Designing a minibinder against a bacterial nuclear transport factor 2 family protein

Target sequence: MQATNERSDHLVALSHRLSVLEAEAAARRVMSRYMSLCDVPAPADADAYELEALFAHDAVWEGVGGLYASSFGKHIGPLAIGAFLRSYLPPSAHFRRNVHFLTSESLDAQPARVNGHWIMQQVSTYADGGSEWISARLAVVLVRHSDGRWLIREFRTERLASLPLAAQEAA

Starting binder: MPSDEPSPPFAEMLRRYARGARSGKITKSDIRELARSYYDADGKLSLDPDDPDDRLLGAFVAEVLD

Computed backbone of the complex, before any changes:
């Protein structure tokens, strides 16, 4: 009787721990995919509607801090967020190349919610010939939708630093 | 100041969704879910008539989502 109750409690605890680990893995997959879809060039397998579909219907994407609050502003909902992000993606000529790296990951996960923080690194080459290395702090909330998908609910980015890079001379 | 015409990225996005709906690559239901933040608590479109992007969204909903 008591051993059976302890086995049941153990199985419940293991199930909860598994759910938390699955939430962490899902958050990492969504954030890695978000960054890839924002790269220039994007992955060859990118679906034309995939970027917007990563966001919850009430999602907030927001630049914070001195520079990004004014330059990026705040966008609500997948359509507005998508329109804003895609203004930097082809056919826009803003970036000639843009590569994102997620580093310094810190996750606080529950079965249906993840609060995540990263330092994002970005190497950008612009259509006008300039290049720079940018670092930004990300604060992101992801939630599990009732259909099992994990979606970005809050995305806040703050520029920490930038370093101009020397232009690569053409051969 | 603010342009009276829709912004290019927003118009381009709506054209992509219209093409996707016509080709079956994305469903009308999926598009409505992505646009849900533009609806009020009563389920009606809550658009700013002075915002060119909102006017374009209104036309898109009427023509594509019915």
């Amino acid at each position: 009787m008591q051993a059976t109750n302890e086995r049941s409690d153990h199985l419940v605890a293991l199930s909860h721990r598994l759910s938390v680990l699955e939430a962490e893995a899902a958050a990492r997959r969504v954030m890695s995919r978000y960054m890839s879809l924002c790269d220039v060039p994007a992955p060859a397998d990118a679906d034309a509607y995939e970027l917007e579909a990563l966001f919850a219907h009430d999602a907030v994407w927001e630049g914070v801090g001195g520079l990004y609050a004014s330059s990026f502003g705040k966008h609500i909902g997948p359509l507005a967020i998508g329109a804003f992000l895609r203004s930097y993606l082809p056919p826009s000529a803003h970036f000639r190349r843009n590569v994102h790296f997620l580093t310094s990951e810190s996750l606080d996960a529950q079965p249906a919610r993840v609060n995540g923080h990263w330092i994002m690194q970005q190497v950008s080459t612009y259509a006008d010939g300039g290049s720079e290395w940018i670092s930004a702090r990300l604060a992101v909330v992801l939630v599990r939708h009732s259909d099992g998908r994990w979606l970005i609910r809050e995305f806040r980015t703050e520029r920490l630093a930038s370093l101009p890079l020397a232009a690569q001379e053409a051969a | 100041m603010p342009s009276d015409e829709p912004s290019p990225p927003f118009a381009e996005m709506l054209r992509r969704y219209a093409r996707g709906a016509r080709s079956g690559k994305i469903t009308k239901s999926d598009i409505r879910e992505l646009a849900r933040s533009y609806y009020d608590a009563d389920g009606k479109l809550s658009l700013d008539p002075d915002d060119p992007d909102d006017r374009l969204l209104g036309a898109f909903v009427a023509e594509v989502l019915d």

All structures here were predicted, and every binding outcome was computed from them rather than measured.

Trial 1. K25R was predicted to impair binding to the target. Lys25, in a binder loop, had only grazed the target's Tyr49, yet with arginine the complex could not be modelled with confidence. The swap preserved the positive charge, and so faint a contact did not explain the loss. The starting design remained the current lead.

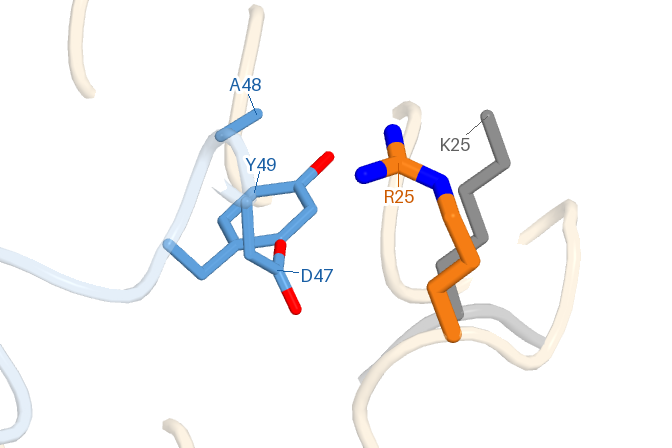
K25R laid onto the earlier design's pose near target Asp47, Ala48 and Tyr49, with the old side chain gray, the new one orange and target residues blue. Throughout, dashed lines are the polar contacts of just the one model drawn; the text follows the consensus of the predictions, so the two can differ.

Trial 2. When M13R was put into the binder, predicted affinity fell. Met13, on the binder's first helix, had rested against the target's Leu79 and Ala83, and the variant had no reliable placement. A charged side chain presumably suited this nonpolar patch poorly.

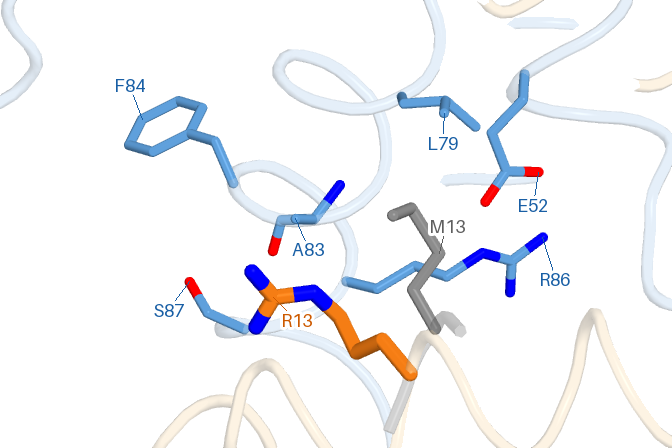
M13R laid onto the earlier pose, with target Leu79, Ala83, Arg86 and their neighbors.

Trial 3. The outcome of R36T was a predicted loss of binding. Arg36, on the binder's second helix, had lain against the target's loop residue His57 and hydrogen-bonded to it. With threonine the binding mode became uncertain, perhaps because the short side chain could not reproduce that pairing.

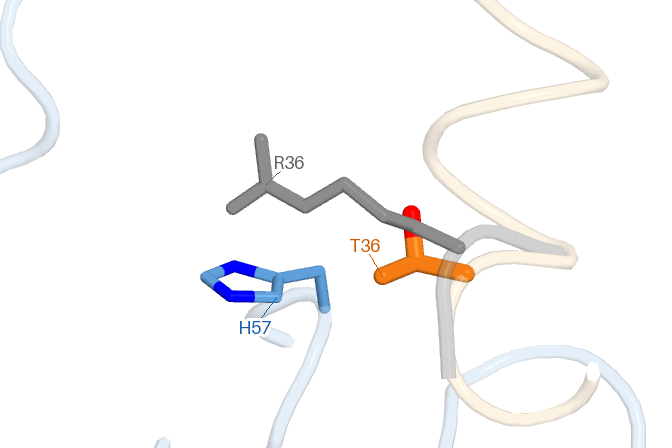
R36T with target His57.

Trial 4. M13F weakened modelled binding. The binder's methionine had fitted against target Leu79 and Ala83, whereas phenylalanine gave no dependable complex. Both side chains are hydrophobic, so the site seemed to need a particular shape as well, one that a flexible chain could adopt and a rigid ring could not.

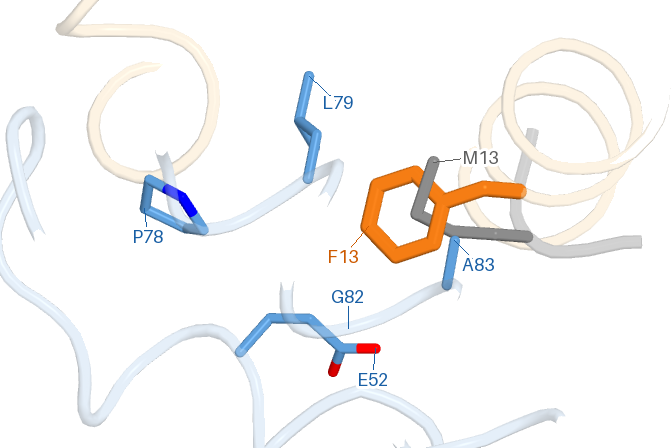
M13F with target Glu52, Pro78, Leu79, Gly82 and Ala83.

Trial 5. For G20W, the predicted change in binding was essentially nil. Gly20, on the binder's first helix, had made a backbone hydrogen bond to target Tyr49. Tryptophan instead leaned against Ala48 and Tyr49, and the binder shifted. Its Met13 traded target Leu79 for Arg86, while its Arg16 lost a backbone hydrogen bond to Tyr49 and its Tyr17 lost contact with that residue. Gains and losses apparently cancelled, and the swap was not kept.

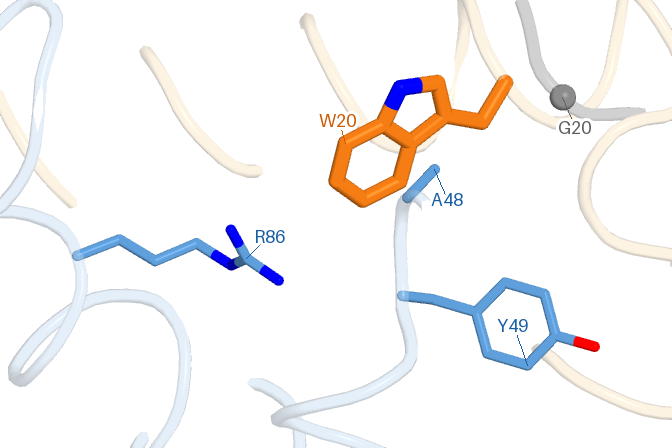
G20W with target Ala48, Tyr49 and Arg86.

Trial 6. S37I brought a large predicted improvement. Ser37, on the binder's second helix, had only brushed the target's His57, Ile76 and Gly77. Isoleucine settled against Asp58 and the strand residue Ile76. A side chain larger than serine may have made better use of the space there. This variant became the current lead.

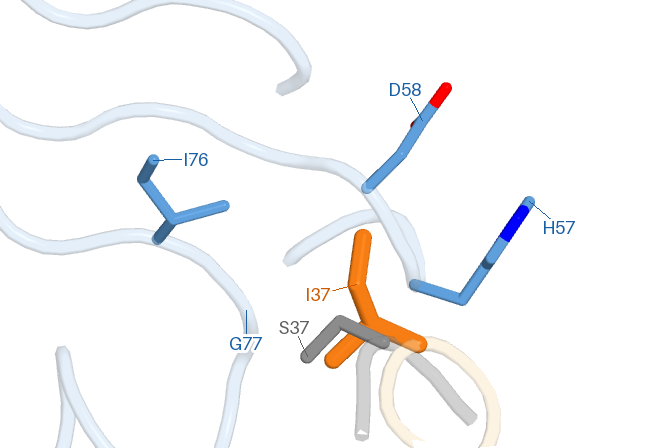
S37I with target His57, Asp58, Ile76 and Gly77.

Trial 7. With M13I in the binder, predicted affinity dropped sharply. Met13 had still covered target Leu79 and Ala83, but the isoleucine variant could not be placed reliably. Isoleucine is about as large as methionine but branches near the backbone. Together with arginine and phenylalanine, it suggested that the site needed a side chain both nonpolar and unbranched.

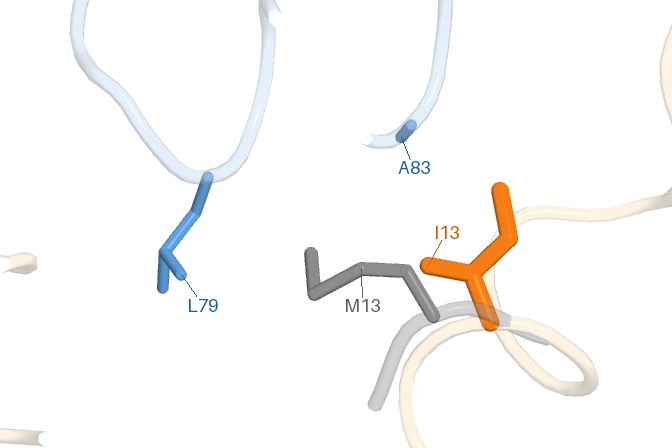
M13I laid onto the earlier pose, with target Leu79 and Ala83.

Trial 8. The outcome of G20K was a large loss of predicted binding. In the current lead, the binder's Gly20 lightly touched target Tyr49, and lysine left the arrangement of the two proteins unresolved. Size alone was an unlikely cause, since tryptophan had been tolerated in the starting design. Charge beside the aromatic ring may have mattered, but the contacts did not settle it.

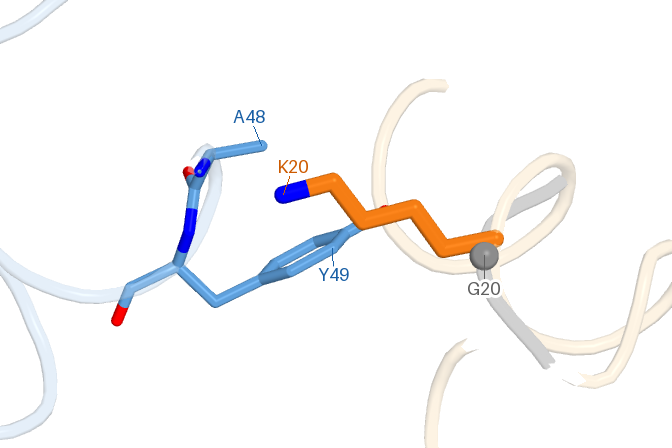
G20K laid onto the earlier pose, with target Ala48 and Tyr49.

Trial 9. F10Y greatly weakened modelled binding. Phe10, on the binder's first helix, had nestled against Leu79, Ala80 and Ala83 of a target helix. Tyrosine added only a hydroxyl, yet no trustworthy complex emerged. These target side chains cannot form hydrogen bonds, so the hydroxyl may have been crowded or left without a partner.

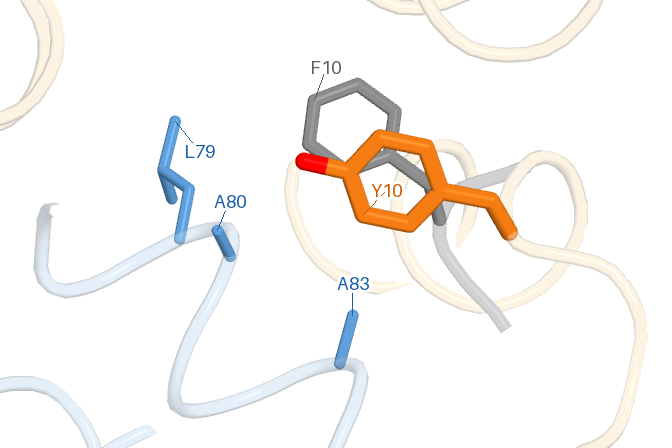
F10Y with target Leu79, Ala80 and Ala83.

Trial 10. For Y38W, the computed change in binding was a steep decrease. Tyr38, on the binder's second helix, had skimmed the target's Ile76, Leu79 and Ala80. The larger tryptophan left the binder's position in doubt. Such light contacts hardly explained the result, though the tyrosine may have helped hold the binder's own shape.

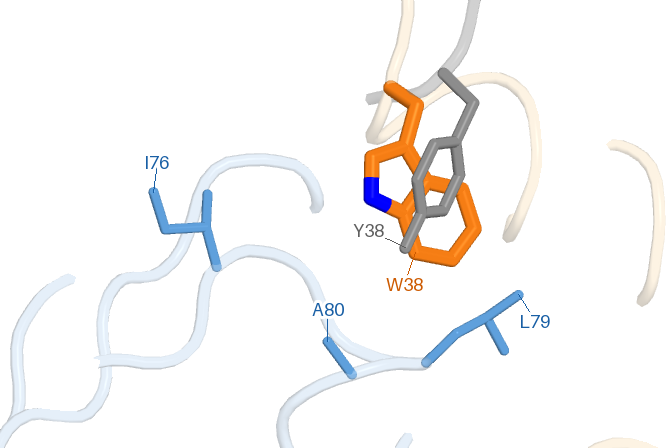
Y38W laid onto the earlier pose, with target Ile76, Leu79 and Ala80.

Trial 11. R36Y was predicted to impair binding. Tyrosine stayed against target His57 but lacked the hydrogen bond that the binder's arginine had made. Elsewhere, binder Arg16 gained contact with target Ala48, while binder Phe10 and Ile37 lost contact with target Leu79 and Asp58, respectively. As with threonine, the result suggested that arginine's long reach and hydrogen-bonding tip both suited His57.

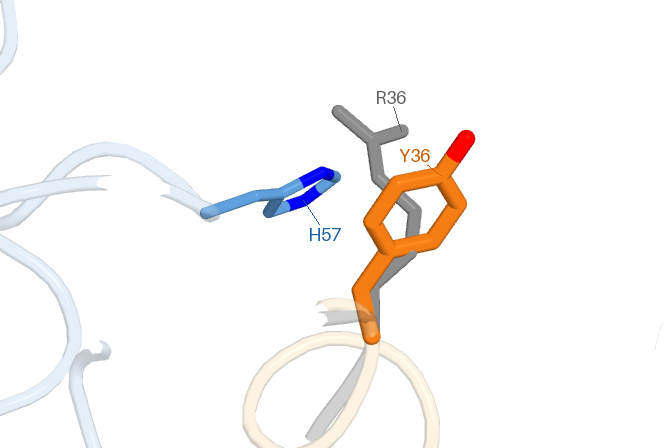
R36Y with target His57.

Trial 12. When Y17I was introduced, predicted affinity fell steeply. Tyr17, on the binder's first helix, had lain against the target's Tyr49, Glu52 and Leu79, and with isoleucine no convincing complex was found. The shorter, branched side chain probably could not span this mixed aromatic, acidic and aliphatic surface.

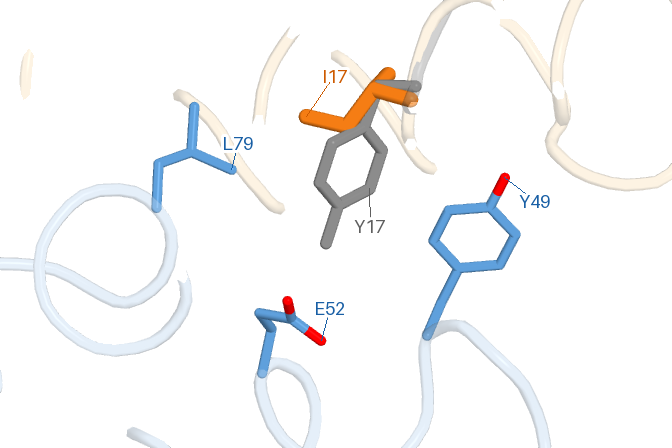
Y17I laid onto the earlier pose, with target Tyr49, Glu52 and Leu79.

Trial 13. The outcome of Y38V was a large predicted loss of binding. Valine replaced the binder tyrosine that lightly met target Ile76, Leu79 and Ala80, and the placement again became unreliable. A smaller and a larger residue had now both fared badly, suggesting that tyrosine's shape mattered more than its faint target contacts implied.

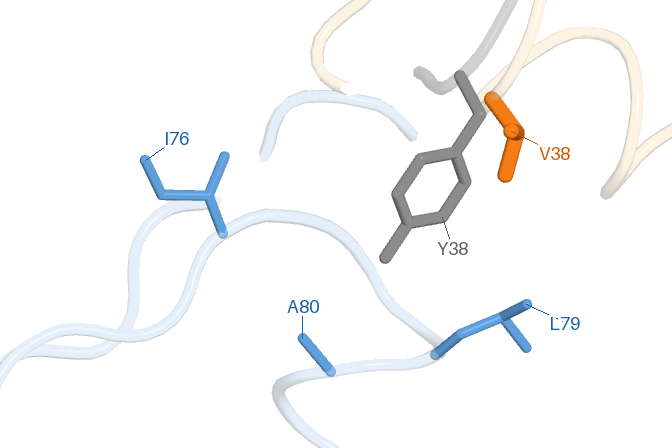
Y38V laid onto the earlier pose, with target Ile76, Leu79 and Ala80.

Trial 14. I37N strengthened modelled binding. The binder's isoleucine had pressed against target Asp58 and Ile76, whereas asparagine only glanced off His57, Ile76, Gly77 and Pro78. The contacts did not explain the gain. Both residues outperformed the smaller serine, so size may have helped, but hydrophobicity was evidently not required. This variant became the current lead.

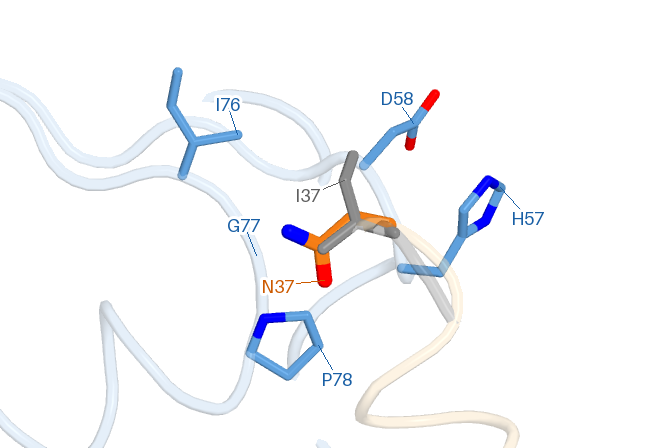
I37N with target His57, Asp58, Ile76, Gly77 and Pro78.

Trial 15. For I26G, the predicted change in binding was a large decrease. Ile26, in a binder loop, had rested on target Tyr49, and the glycine variant could not be positioned with any certainty. Removing the side chain took away a nonpolar partner for the tyrosine and may also have loosened the loop.

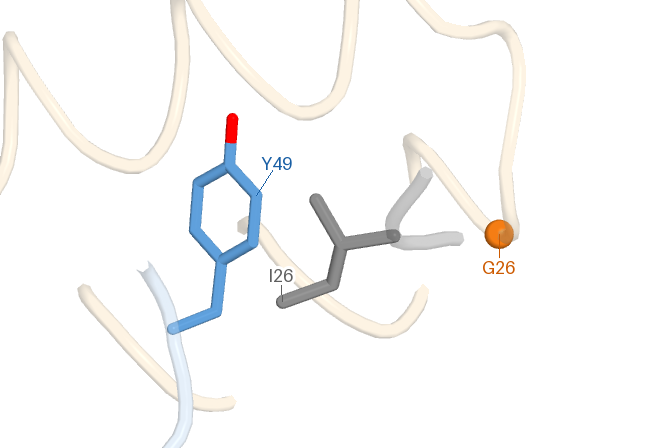
I26G laid onto the earlier pose, with target Tyr49.

Trial 16. L34R was predicted to improve binding. Leu34, on the binder's second helix, had sat against the target's Glu52, Pro78 and Leu79. Arginine kept those contacts, reached Ala53 and hydrogen-bonded to the backbone of Tyr49. Its hydrocarbon stem likely stood in for leucine while its polar tip added an anchor. This variant became the current lead.

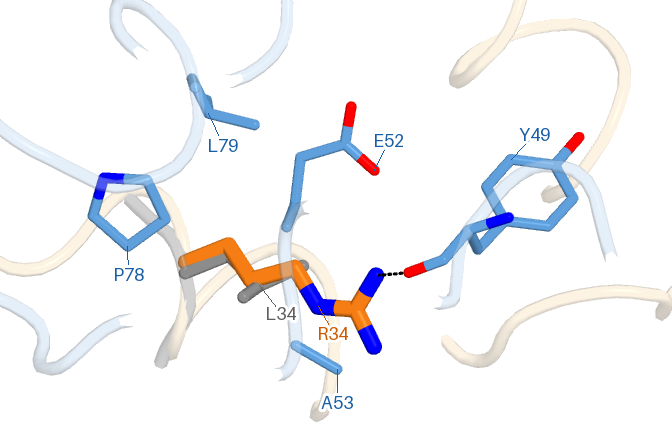
L34R with target Tyr49, Glu52, Ala53, Pro78 and Leu79.

Trial 17. With R16K in the binder, predicted affinity held about steady. Arg16, on the binder's first helix, had formed a salt bridge with target Glu52, a hydrogen bond to the Ala48 backbone and a hydrogen bond from its own backbone to Tyr49. It also lay against Tyr49 and the like-charged Arg86. Lysine preserved the polar links and traded close contact with Arg86 for Ala48, though the two positive charges stayed near each other. The residues seemed interchangeable, and the current lead stood.

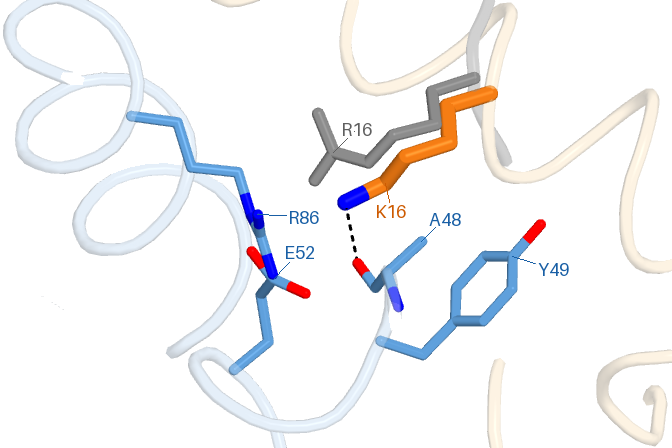
R16K with target Ala48, Tyr49, Glu52 and Arg86.

Trial 18. The outcome of R16L was no real change in predicted binding. Leucine gave up the salt bridge to target Glu52 and the hydrogen bond to Ala48, but it leaned on Ala48 and Tyr49 and kept the backbone bond to Tyr49. Binder Met13 gained contacts with target Glu52, Gly82 and Arg86, while binder Phe10 lost target Ala80 and binder Arg36 lost its hydrogen bond to His57. The new contacts and relief from repulsion by Arg86 may have offset the losses. The swap was not kept.

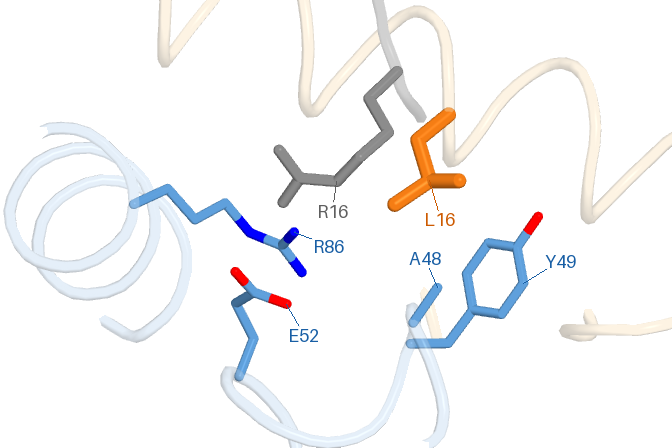
R16L with target Ala48, Tyr49, Glu52 and Arg86.

The best design came from trial 16 and differed from the start by L34R and S37N. It had a confidently modelled interface and was predicted to bind far better than the starting binder.

Final binder: MPSDEPSPPFAEMLRRYARGARSGKITKSDIRERARNYYDADGKLSLDPDDPDDRLLGAFVAEVLD

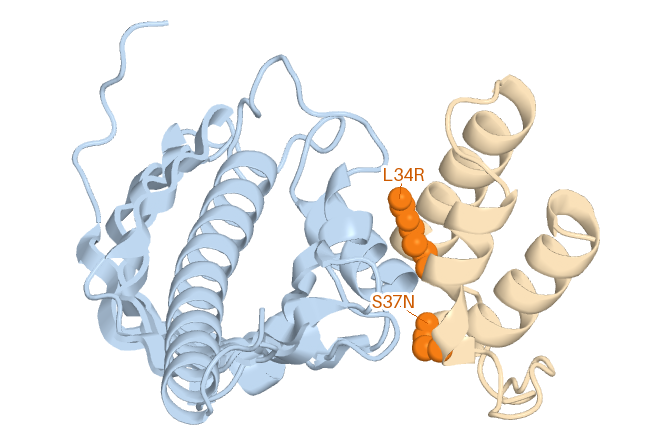
The whole final complex, with the target pale blue, the binder pale orange and the side chains that differ from the start as orange spheres.

The predictions favored a binder that covered the target's helical patch at Leu79, Ala80 and Ala83 with closely fitting nonpolar side chains, namely phenylalanine at binder position 10 and methionine at 13. Around target Tyr49 and Glu52, they favored the broad ring of binder Tyr17, the nonpolar Ile26, and an arginine at 34 long enough to reach the Tyr49 backbone. Target His57 was best served by binder Arg36 and its hydrogen bond. Beside it, binder position 37 did best with asparagine, followed by isoleucine and then serine. Binder position 16 was permissive, accepting arginine, lysine or leucine, so its salt bridge appeared dispensable.

The swaps to avoid, by these predictions, put a hydroxyl on the ring at binder position 10, a charge, ring or branch at 13, lysine at 20, or threonine or tyrosine at 36. Shrinking the side chain at 17 or 26 was also costly. The predictions favored keeping binder Lys25 and Tyr38 as well, although both made only light contact with the target.